# Designing a minibinder against a putative dihydrofolate reductase

An arginine on a strand of the target, a putative dihydrofolate reductase, does two jobs: its backbone pairs with the binder's short strand, while its side chain forms a salt bridge with one of the binder's two helices. All structures here are computed, and every effect on binding is an estimate that no experiment has tested.

Target: MISLHFAVGSAGEFGLNGKLPWGSIPKELETFWKGLKSEKPNHIVMGRNTFNSLPKAVIDRLKELSALKVVDLERELTPKENTKLLYDTLTSLGGKVAVIGGAFILNTILTNMIELVDKMYISVMHLSMVNPRTMSYEPMKADTYLDMAQLNFIFDNLAHRRTIVEVDSEFTSMIMEMQ

Starting binder, 71 residues: GKTTFEGKNIEKIIKALENLFSQMDLVIDYIEELINSEDADSPENQEHLSNAIEELKFLASIAADLIELLQ

Modelled complex:
């Protein structure tokens, strides 16, 4: 039983230089921790790049909740081979598995392994900026994205139940049950 | 799908909806700019257009969920 836990901008924004594109929103971070704690996972899974980018205090807090599994995907492998590596890793873990990132791992699961996912804990950031020079829409700066077409497909066709757990001017958080 | 929310705060929901609709208006304006640009047919602008349409769908889906909570 796998749960996904992530925050995403409305255009799929996920990361910027190893950090969140919107910076830090304490109420959203509180909601993230609450979701992990309520899931009570046996393992928390993340990619190597995500592990390396997180502050030590965050890693320590994750370890207090669960055993950590860091996944090393390889550029020399084909996408299919890396997908199999991730699949074998996720299916070899016992109990509840919570996946928290990064974008490549999340996109791989969303595209190729959605049948393994029991729940998704999602915060949607509804932030945008207007460029003051042009007076036109300026997308949030990001260098890492989630596949929004796939997320929309899942929202429209695969999610059984959605529970909104937090509403704020800057974000909406929900639990999606995938049965 | 079915949408539920514990501990409703109607003021927060309305404020979030105002922000979502404002953002949707901005995305719509951006789509119009892409369609009307000299580069409209370029691979880069077609990718931007596709992404903006998906963003609009996503925002609309969240707004619909919040509207359902008010009913």
């Amino acid at each position: 039983m796998i749960s996904l836990h992530f925050a995403v901008g409305s255009a799929g924004e996920f990361g910027l230089n190893g950090k969140l594109p919107w910076g830090s929103i304490p109420k959203e971070l509180e909601t993230f921790w609450k979701g992990l704690k309520s899931e009570k996972p046996n393992h928390i899974v993340m990619g190597r790049n995500t592990f390396n980018s997180l502050p030590k205090a965050v890693i320590d807090r994750l370890k207090e909740l669960s055993a950590l599994k860091v996944v090393d995907l390889e550029r020399e492998l084909t996408p299919k081979e890396n997908t199999k590596l991730l699949y074998d890793t996720l299916t070899s873990l016992g109990g509840k598995v919570a996946v928290i990132g990064g974008a490549f791992i999340l996109n791989t699961i969303l595209t190729n392994m959605i049948e393994l996912v029991d729940k998704m804990y999602i915060s949607v950031m509804h932030l945008s900026m207007v460029n003051p020079r042009t007076m036109s829409y300026e997308p949030m700066k990001a260098d890492t994205y989630l596949d929004m077409a796939q997320l929309n497909f899942i929202f429209d066709n695969l999610a059984h139940r959605r529970t909104i757990v937090e509403v704020d001017s800057e974000f909406t958080s929900m639990i999606m049950e995938m049965q | 799908g079915k949408t539920t929310f514990e501990g409703k705060n109607i003021e927060k929901i309305i404020k979030a909806l105002e922000n979502l609709f404002s953002q949707m208006d901005l995305v719509i304006d951006y789509i119009e700019e892409l369609i009307n640009s000299e580069d409209a047919d370029s691979p880069e602008n077609q990718e931007h257009l596709s992404n903006a349409i998906e963003e609009l769908k996503f925002l609309a889906s969240i707004a619909a969920d919040l509207i359902e909570l008010l009913q």

Mutations always refer to the binder, and each round is compared with the current lead, initially this starting design.

## The helices and their neighbors

Round 1 changes E to L at position 55 and L to F at position 69, both in the second helix. E55 hydrogen-bonds to target S10 and Y137, and L69 rests against target I164. This variant should bind far less avidly than the current lead. It finds no reliable placement on the target, so lost hydrogen bonds and added bulk are only possible causes.

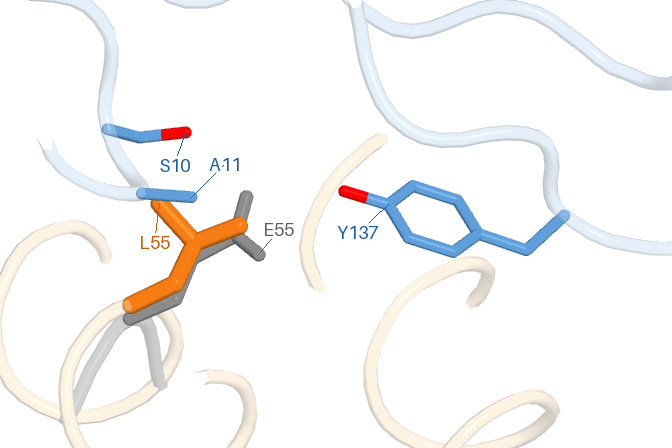
E to L at position 55, overlaid on the earlier pose, with the old side chain gray, the new one orange, and target S10, A11 and Y137 blue. Here and below, any dashes link polar atoms that lie close in one sampled model; a bond that most other predictions lack is treated as absent in the text.

Round 2 changes E to D at position 55, shortening the side chain that meets target S10, A11 and Y137. The predicted outcome is a large loss of binding. D55 keeps the same partners, so the contacts do not explain it, though a shorter chain may reach them with more strain.

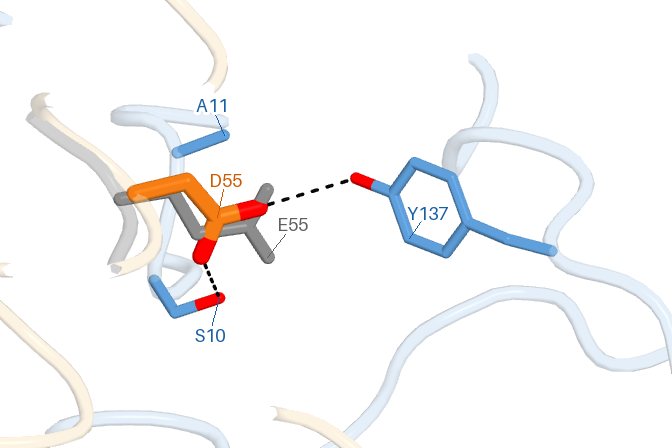
E to D at position 55, beside target S10, A11 and Y137.

Round 3 changes E to R at position 55, reversing the charge beside those same residues. The variant is predicted to perform on par with the current lead, which stays. R55 keeps the hydrogen bonds, touches target M129 and forms a salt bridge with target E13. Length and polarity seem to matter more here than the sign of the charge.

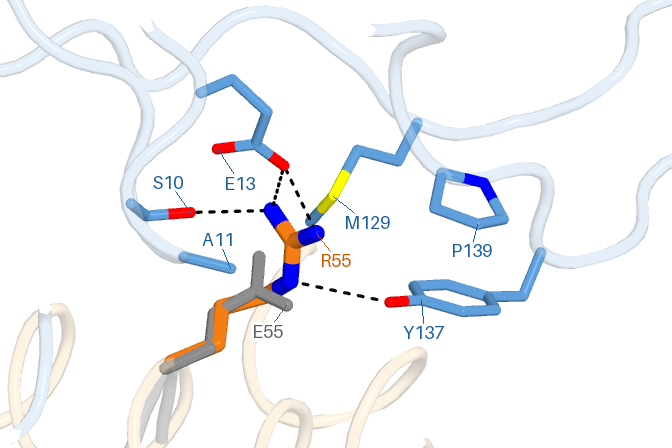
E to R at position 55, among target S10, E13, M129 and Y137.

Round 4 combines F to Y at position 5, a loop residue lying against target I164 and V167, with E to D at position 55, beside target S10 and Y137. This binder should bind less avidly than the current lead. Both new residues retain their partners. Given round 2, the aspartate is the likely liability.

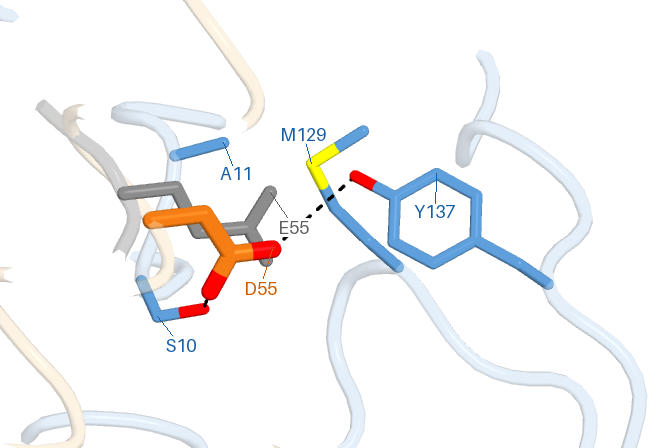
E to D at position 55, with target S10, A11, M129 and Y137.

Round 5 changes L to Q at position 20 and L to K at position 69. These leucines touch target H126 and I164, respectively. The computed outcome is a large loss of binding, with no dependable docking arrangement. Polar side chains probably replace this nonpolar packing poorly, but either mutation could be responsible.

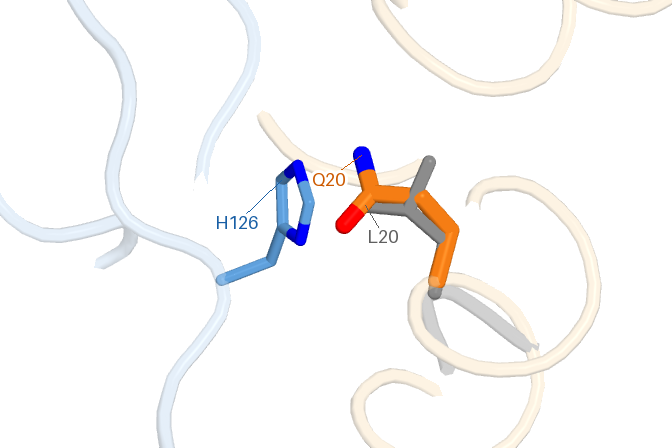
L to Q at position 20, overlaid on the earlier pose near target H126.

## Facing the target's helix and loops

Round 6 changes S to H at position 61, where the serine only grazes target F155 and R162. The variant is predicted to perform better than the current lead and replaces it. H61 lies against target F155 and hydrogen-bonds to target D156, and binder I62 also reaches that phenylalanine. The larger ring probably covers surface that serine leaves open.

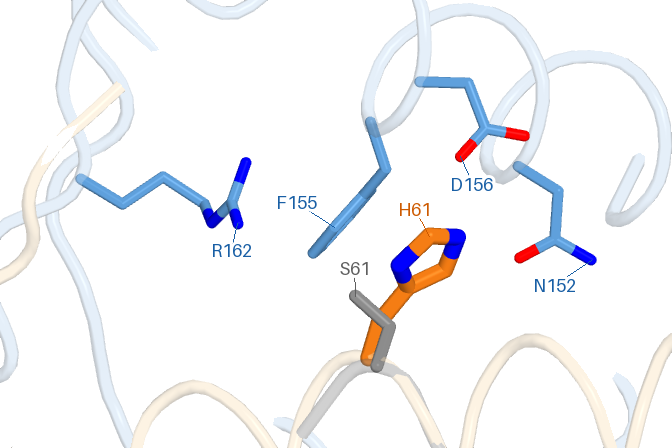
S to H at position 61, near target N152, F155, D156 and R162.

Round 7 changes A to K at position 16 and E to W at position 54. A16 scarcely reaches target H126, V167 and D168, while E54 touches target A149 and hydrogen-bonds to target N152. This binder should bind less avidly than the current lead. K16 adds hydrogen bonds to the backbone of target D168 and S169, and W54 reaches target M148. However, position 54 loses its side-chain hydrogen bond, and binder N19 loses its bond to target S169. The added bulk may disturb more than it contributes.

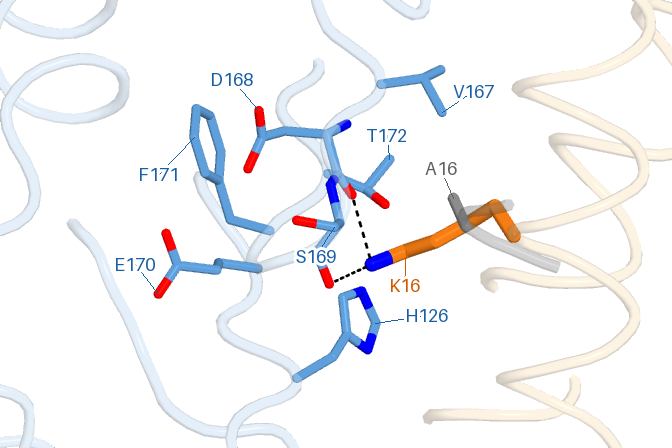
A to K at position 16, beside target H126, V167, D168 and S169.

## The strand pairing and its adjoining loop

Round 8 changes F to L at position 5 and Y to T at position 30. In the current lead F5 has no persistent target contact, while Y30 leans on target Y137. The predicted outcome is no real change in binding, and neither mutation is kept. Neither new residue holds a contact, suggesting that the packing between the tyrosines is dispensable.

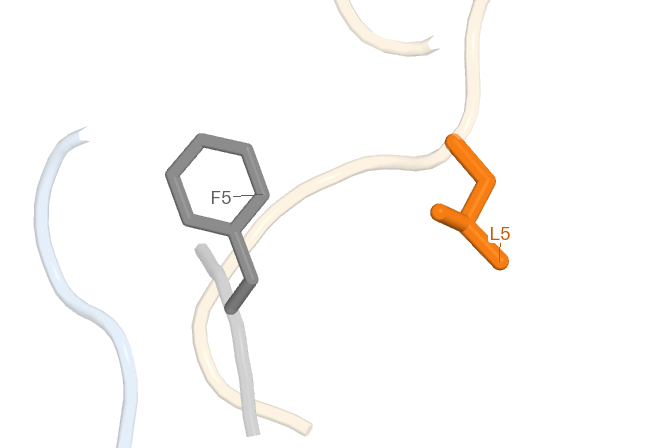
F to L at position 5, with the old binder overlaid on the new pose and no target residue close enough to draw.

Round 9 changes T to V at position 3 and F to M at position 5, neither of which steadily touches the target. The variant is predicted to outperform the current lead, and both mutations carry forward. V3 meets target R162 and I164, M5 lies across target I164, E166 and V167, and binder K2 gains a backbone hydrogen bond with target H160. Strand-favoring valine and flexible methionine may together improve the pairing, but their contributions cannot be separated.

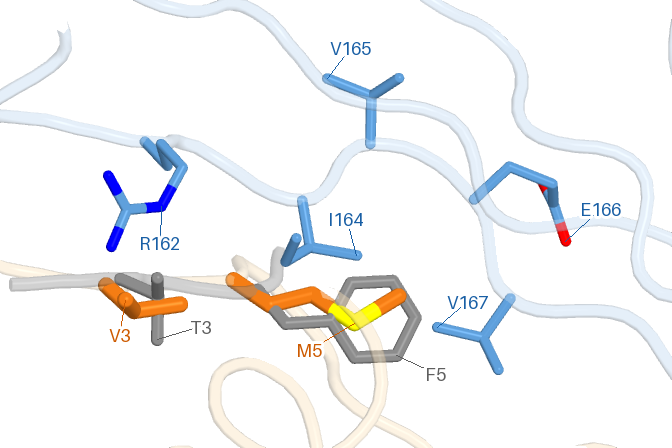
T to V at position 3 and F to M at position 5, along target R162, I164, E166 and V167.

Round 10 changes M to L at position 5 and K to Y at position 12. M5 covers target I164, E166 and V167, while K12 sits near the similarly charged target K27. This binder should bind far less avidly than the current lead. L5 only brushes target I164, and Y12 makes little contact. Lost methionine packing plausibly outweighs any relief of repulsion, although the tyrosine may carry its own cost.

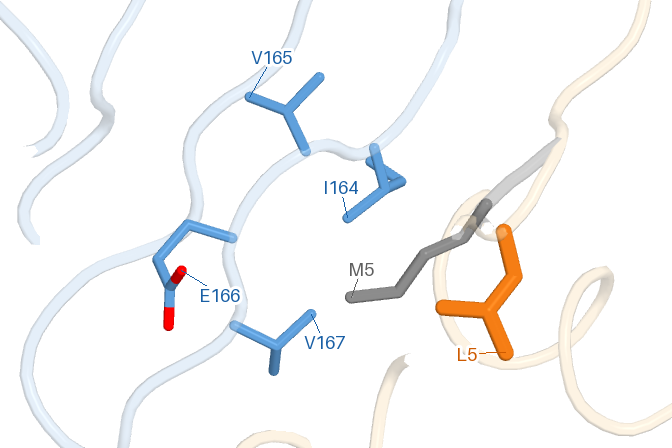
M to L at position 5, beside target I164 through V167.

## The second helix and the strand's tip

Round 11 changes E to D at position 54 and L to A at position 59. E54 engages target A149 and N152, and L59 touches target S10. The modeled outcome is a large loss of binding, without a trustworthy bound position. Shortening both side chains may leave the helix poorly supported.

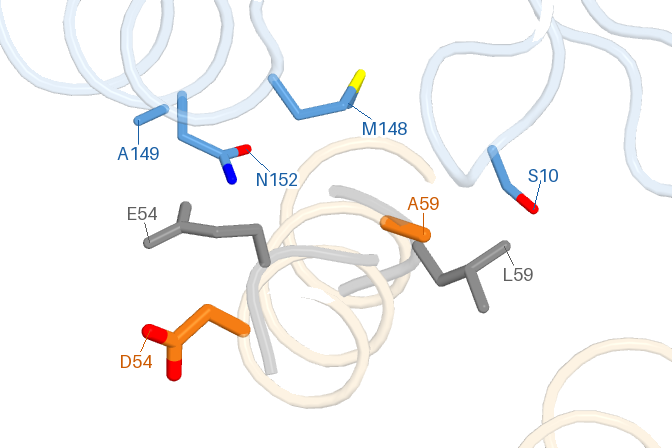
E to D at position 54 and L to A at position 59, overlaid on the earlier pose near target S10, M148, A149 and N152.

Round 12 changes Y to R at position 30 and E to K at position 55. Both old residues contact target Y137, and E55 also hydrogen-bonds to target S10. The variant is predicted to match the current lead and is not kept. R30 has no lasting contact, while K55 still touches target S10 and A11 and hydrogen-bonds to target Y137. Again, a long polar side chain appears sufficient at position 55.

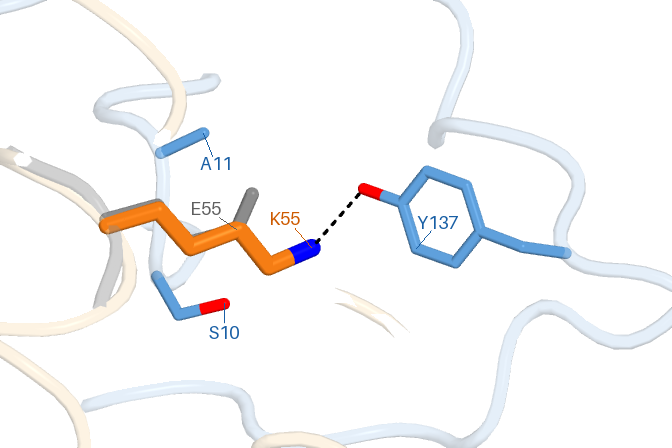
E to K at position 55, beside target S10, A11 and Y137.

Round 13 changes K to R at position 2, whose backbone pairs with target H160 and R162. This binder should bind about as avidly as the current lead, so lysine stays. R2 pairs only with target R162 and brings a like charge close to it. A position that works through its backbone may care little about this exchange.

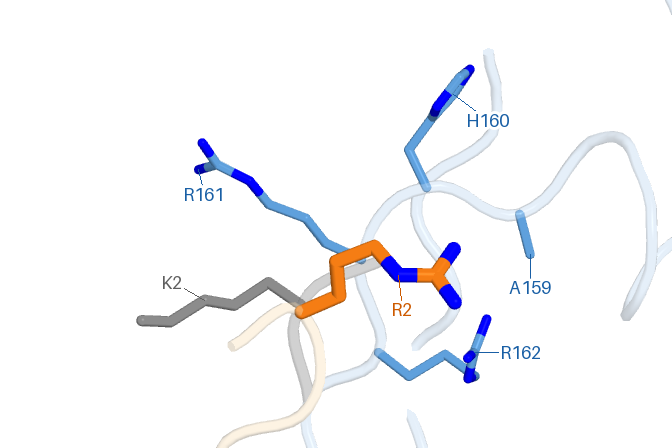
K to R at position 2, alongside target A159 through R162.

Round 14 changes E to R at position 55 and F to M at position 58. E55 contacts target S10, A11 and Y137, while F58 nestles among target V8, S10, V124, M148 and F155. The predicted outcome is a gain in binding, and both mutations enter the current lead. R55 loses the hydrogen bond to target Y137 but touches target M129 and forms a salt bridge with target E13. M58 fits among target V124, M148, L151, N152 and F155. Since arginine alone appears neutral in round 3, methionine's flexibility may be what helps, but it is never tested alone and the two may cooperate.

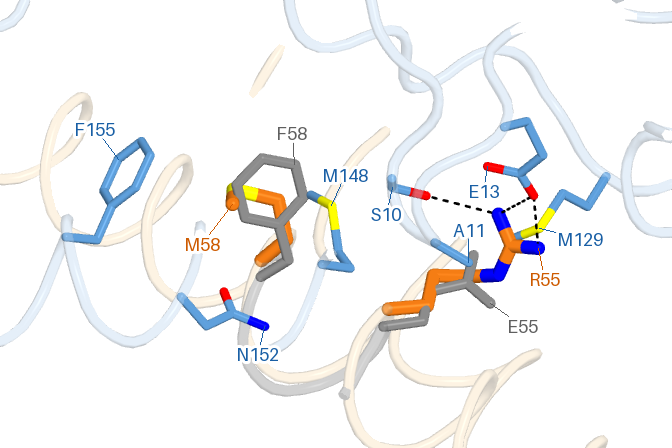
E to R at position 55 and F to M at position 58, among target S10, E13, M129, M148, N152 and F155.

## The first helix along the target's loops

Round 15 changes Q to E at position 23 and E to Q at position 54. Q23 touches target S128 and M129, while E54 meets target M148, A149 and N152. The variant is predicted to perform on par with the current lead, which stays. E23 hydrogen-bonds to target S128, and Q54 preserves the glutamate's contacts, suggesting that position 54 does not require a charge.

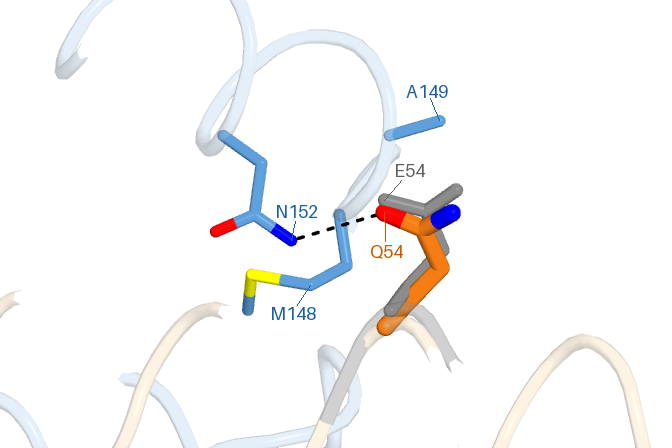
E to Q at position 54, beside target M148, A149 and N152.

Round 16 again changes Q to E at position 23, next to target S128 and M129, now with N to G at position 45, which has no regular target partner. This binder should bind about as avidly as the current lead and is not adopted. E23 only skims the target loop, G45 holds no contact, and binder N19 loses its hydrogen bonds. These polar contacts seem to contribute little.

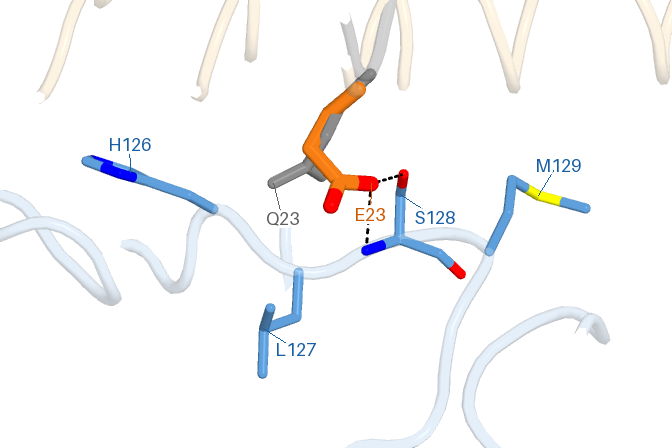
Q to E at position 23, near target H126 through M129.

Round 17 changes E to I at position 6 and N to A at position 19. E6 has no stable contact, while N19 hydrogen-bonds to the backbone of target H126 and S169. The expected outcome is no real change in binding, and the current lead stands. I6 touches target T163 and pairs with the backbone of target I164, while A19 rests on target S169. Gains may offset losses, or both may be minor.

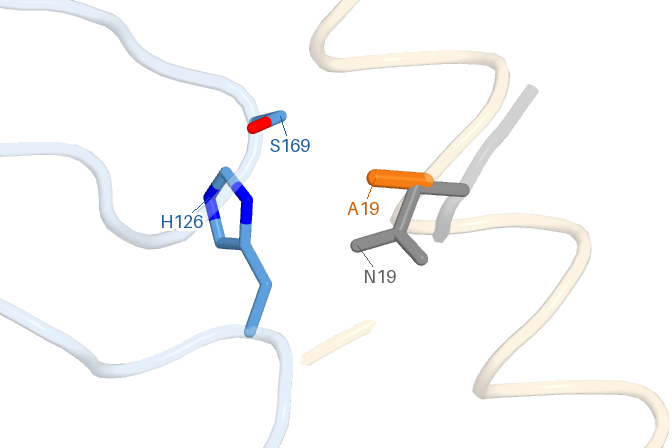
N to A at position 19, near target H126 and S169.

## What this target wants

The best design comes from round 14 and is predicted to bind far better than the start. It carries V3, M5, R55, M58 and H61.

Final binder: GKVTMEGKNIEKIIKALENLFSQMDLVIDYIEELINSEDADSPENQEHLSNAIERLKMLAHIAADLIELLQ

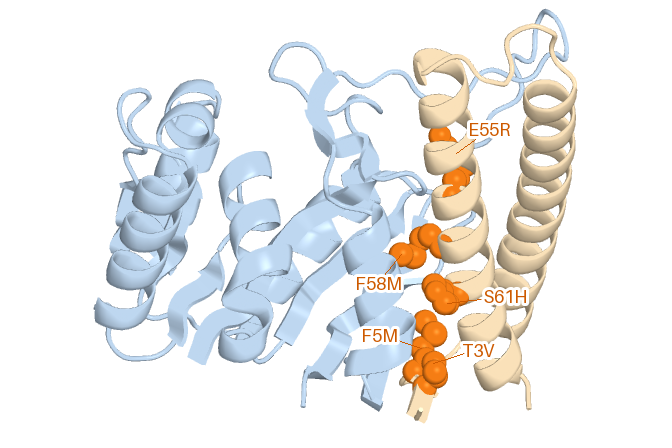
The whole final complex, with the target pale blue, the binder pale orange, and side chains that differ from the start as orange spheres.

The predictions favor a binder strand paired with target H160, R162 and I164, supported by valine at position 3 and methionine at position 5. On the second helix they favor histidine at position 61 against target F155, and a flexible nonpolar methionine at position 58 together with arginine at position 55. In the final model H61 touches target N152 and F155 without its earlier hydrogen bond, so packing may be its main contribution. Position 55 accepts either charge on a long polar side chain, and binder positions 2, 19, 23 and 30 appear tolerant.

The clearest thing to avoid is aspartate at position 55. With less certainty, because the mutations come in pairs, the predictions also disfavor replacing binder L20, L59 or L69, exchanging M5 for leucine, and putting aspartate or tryptophan at position 54, where glutamate or glutamine can hydrogen-bond to target N152.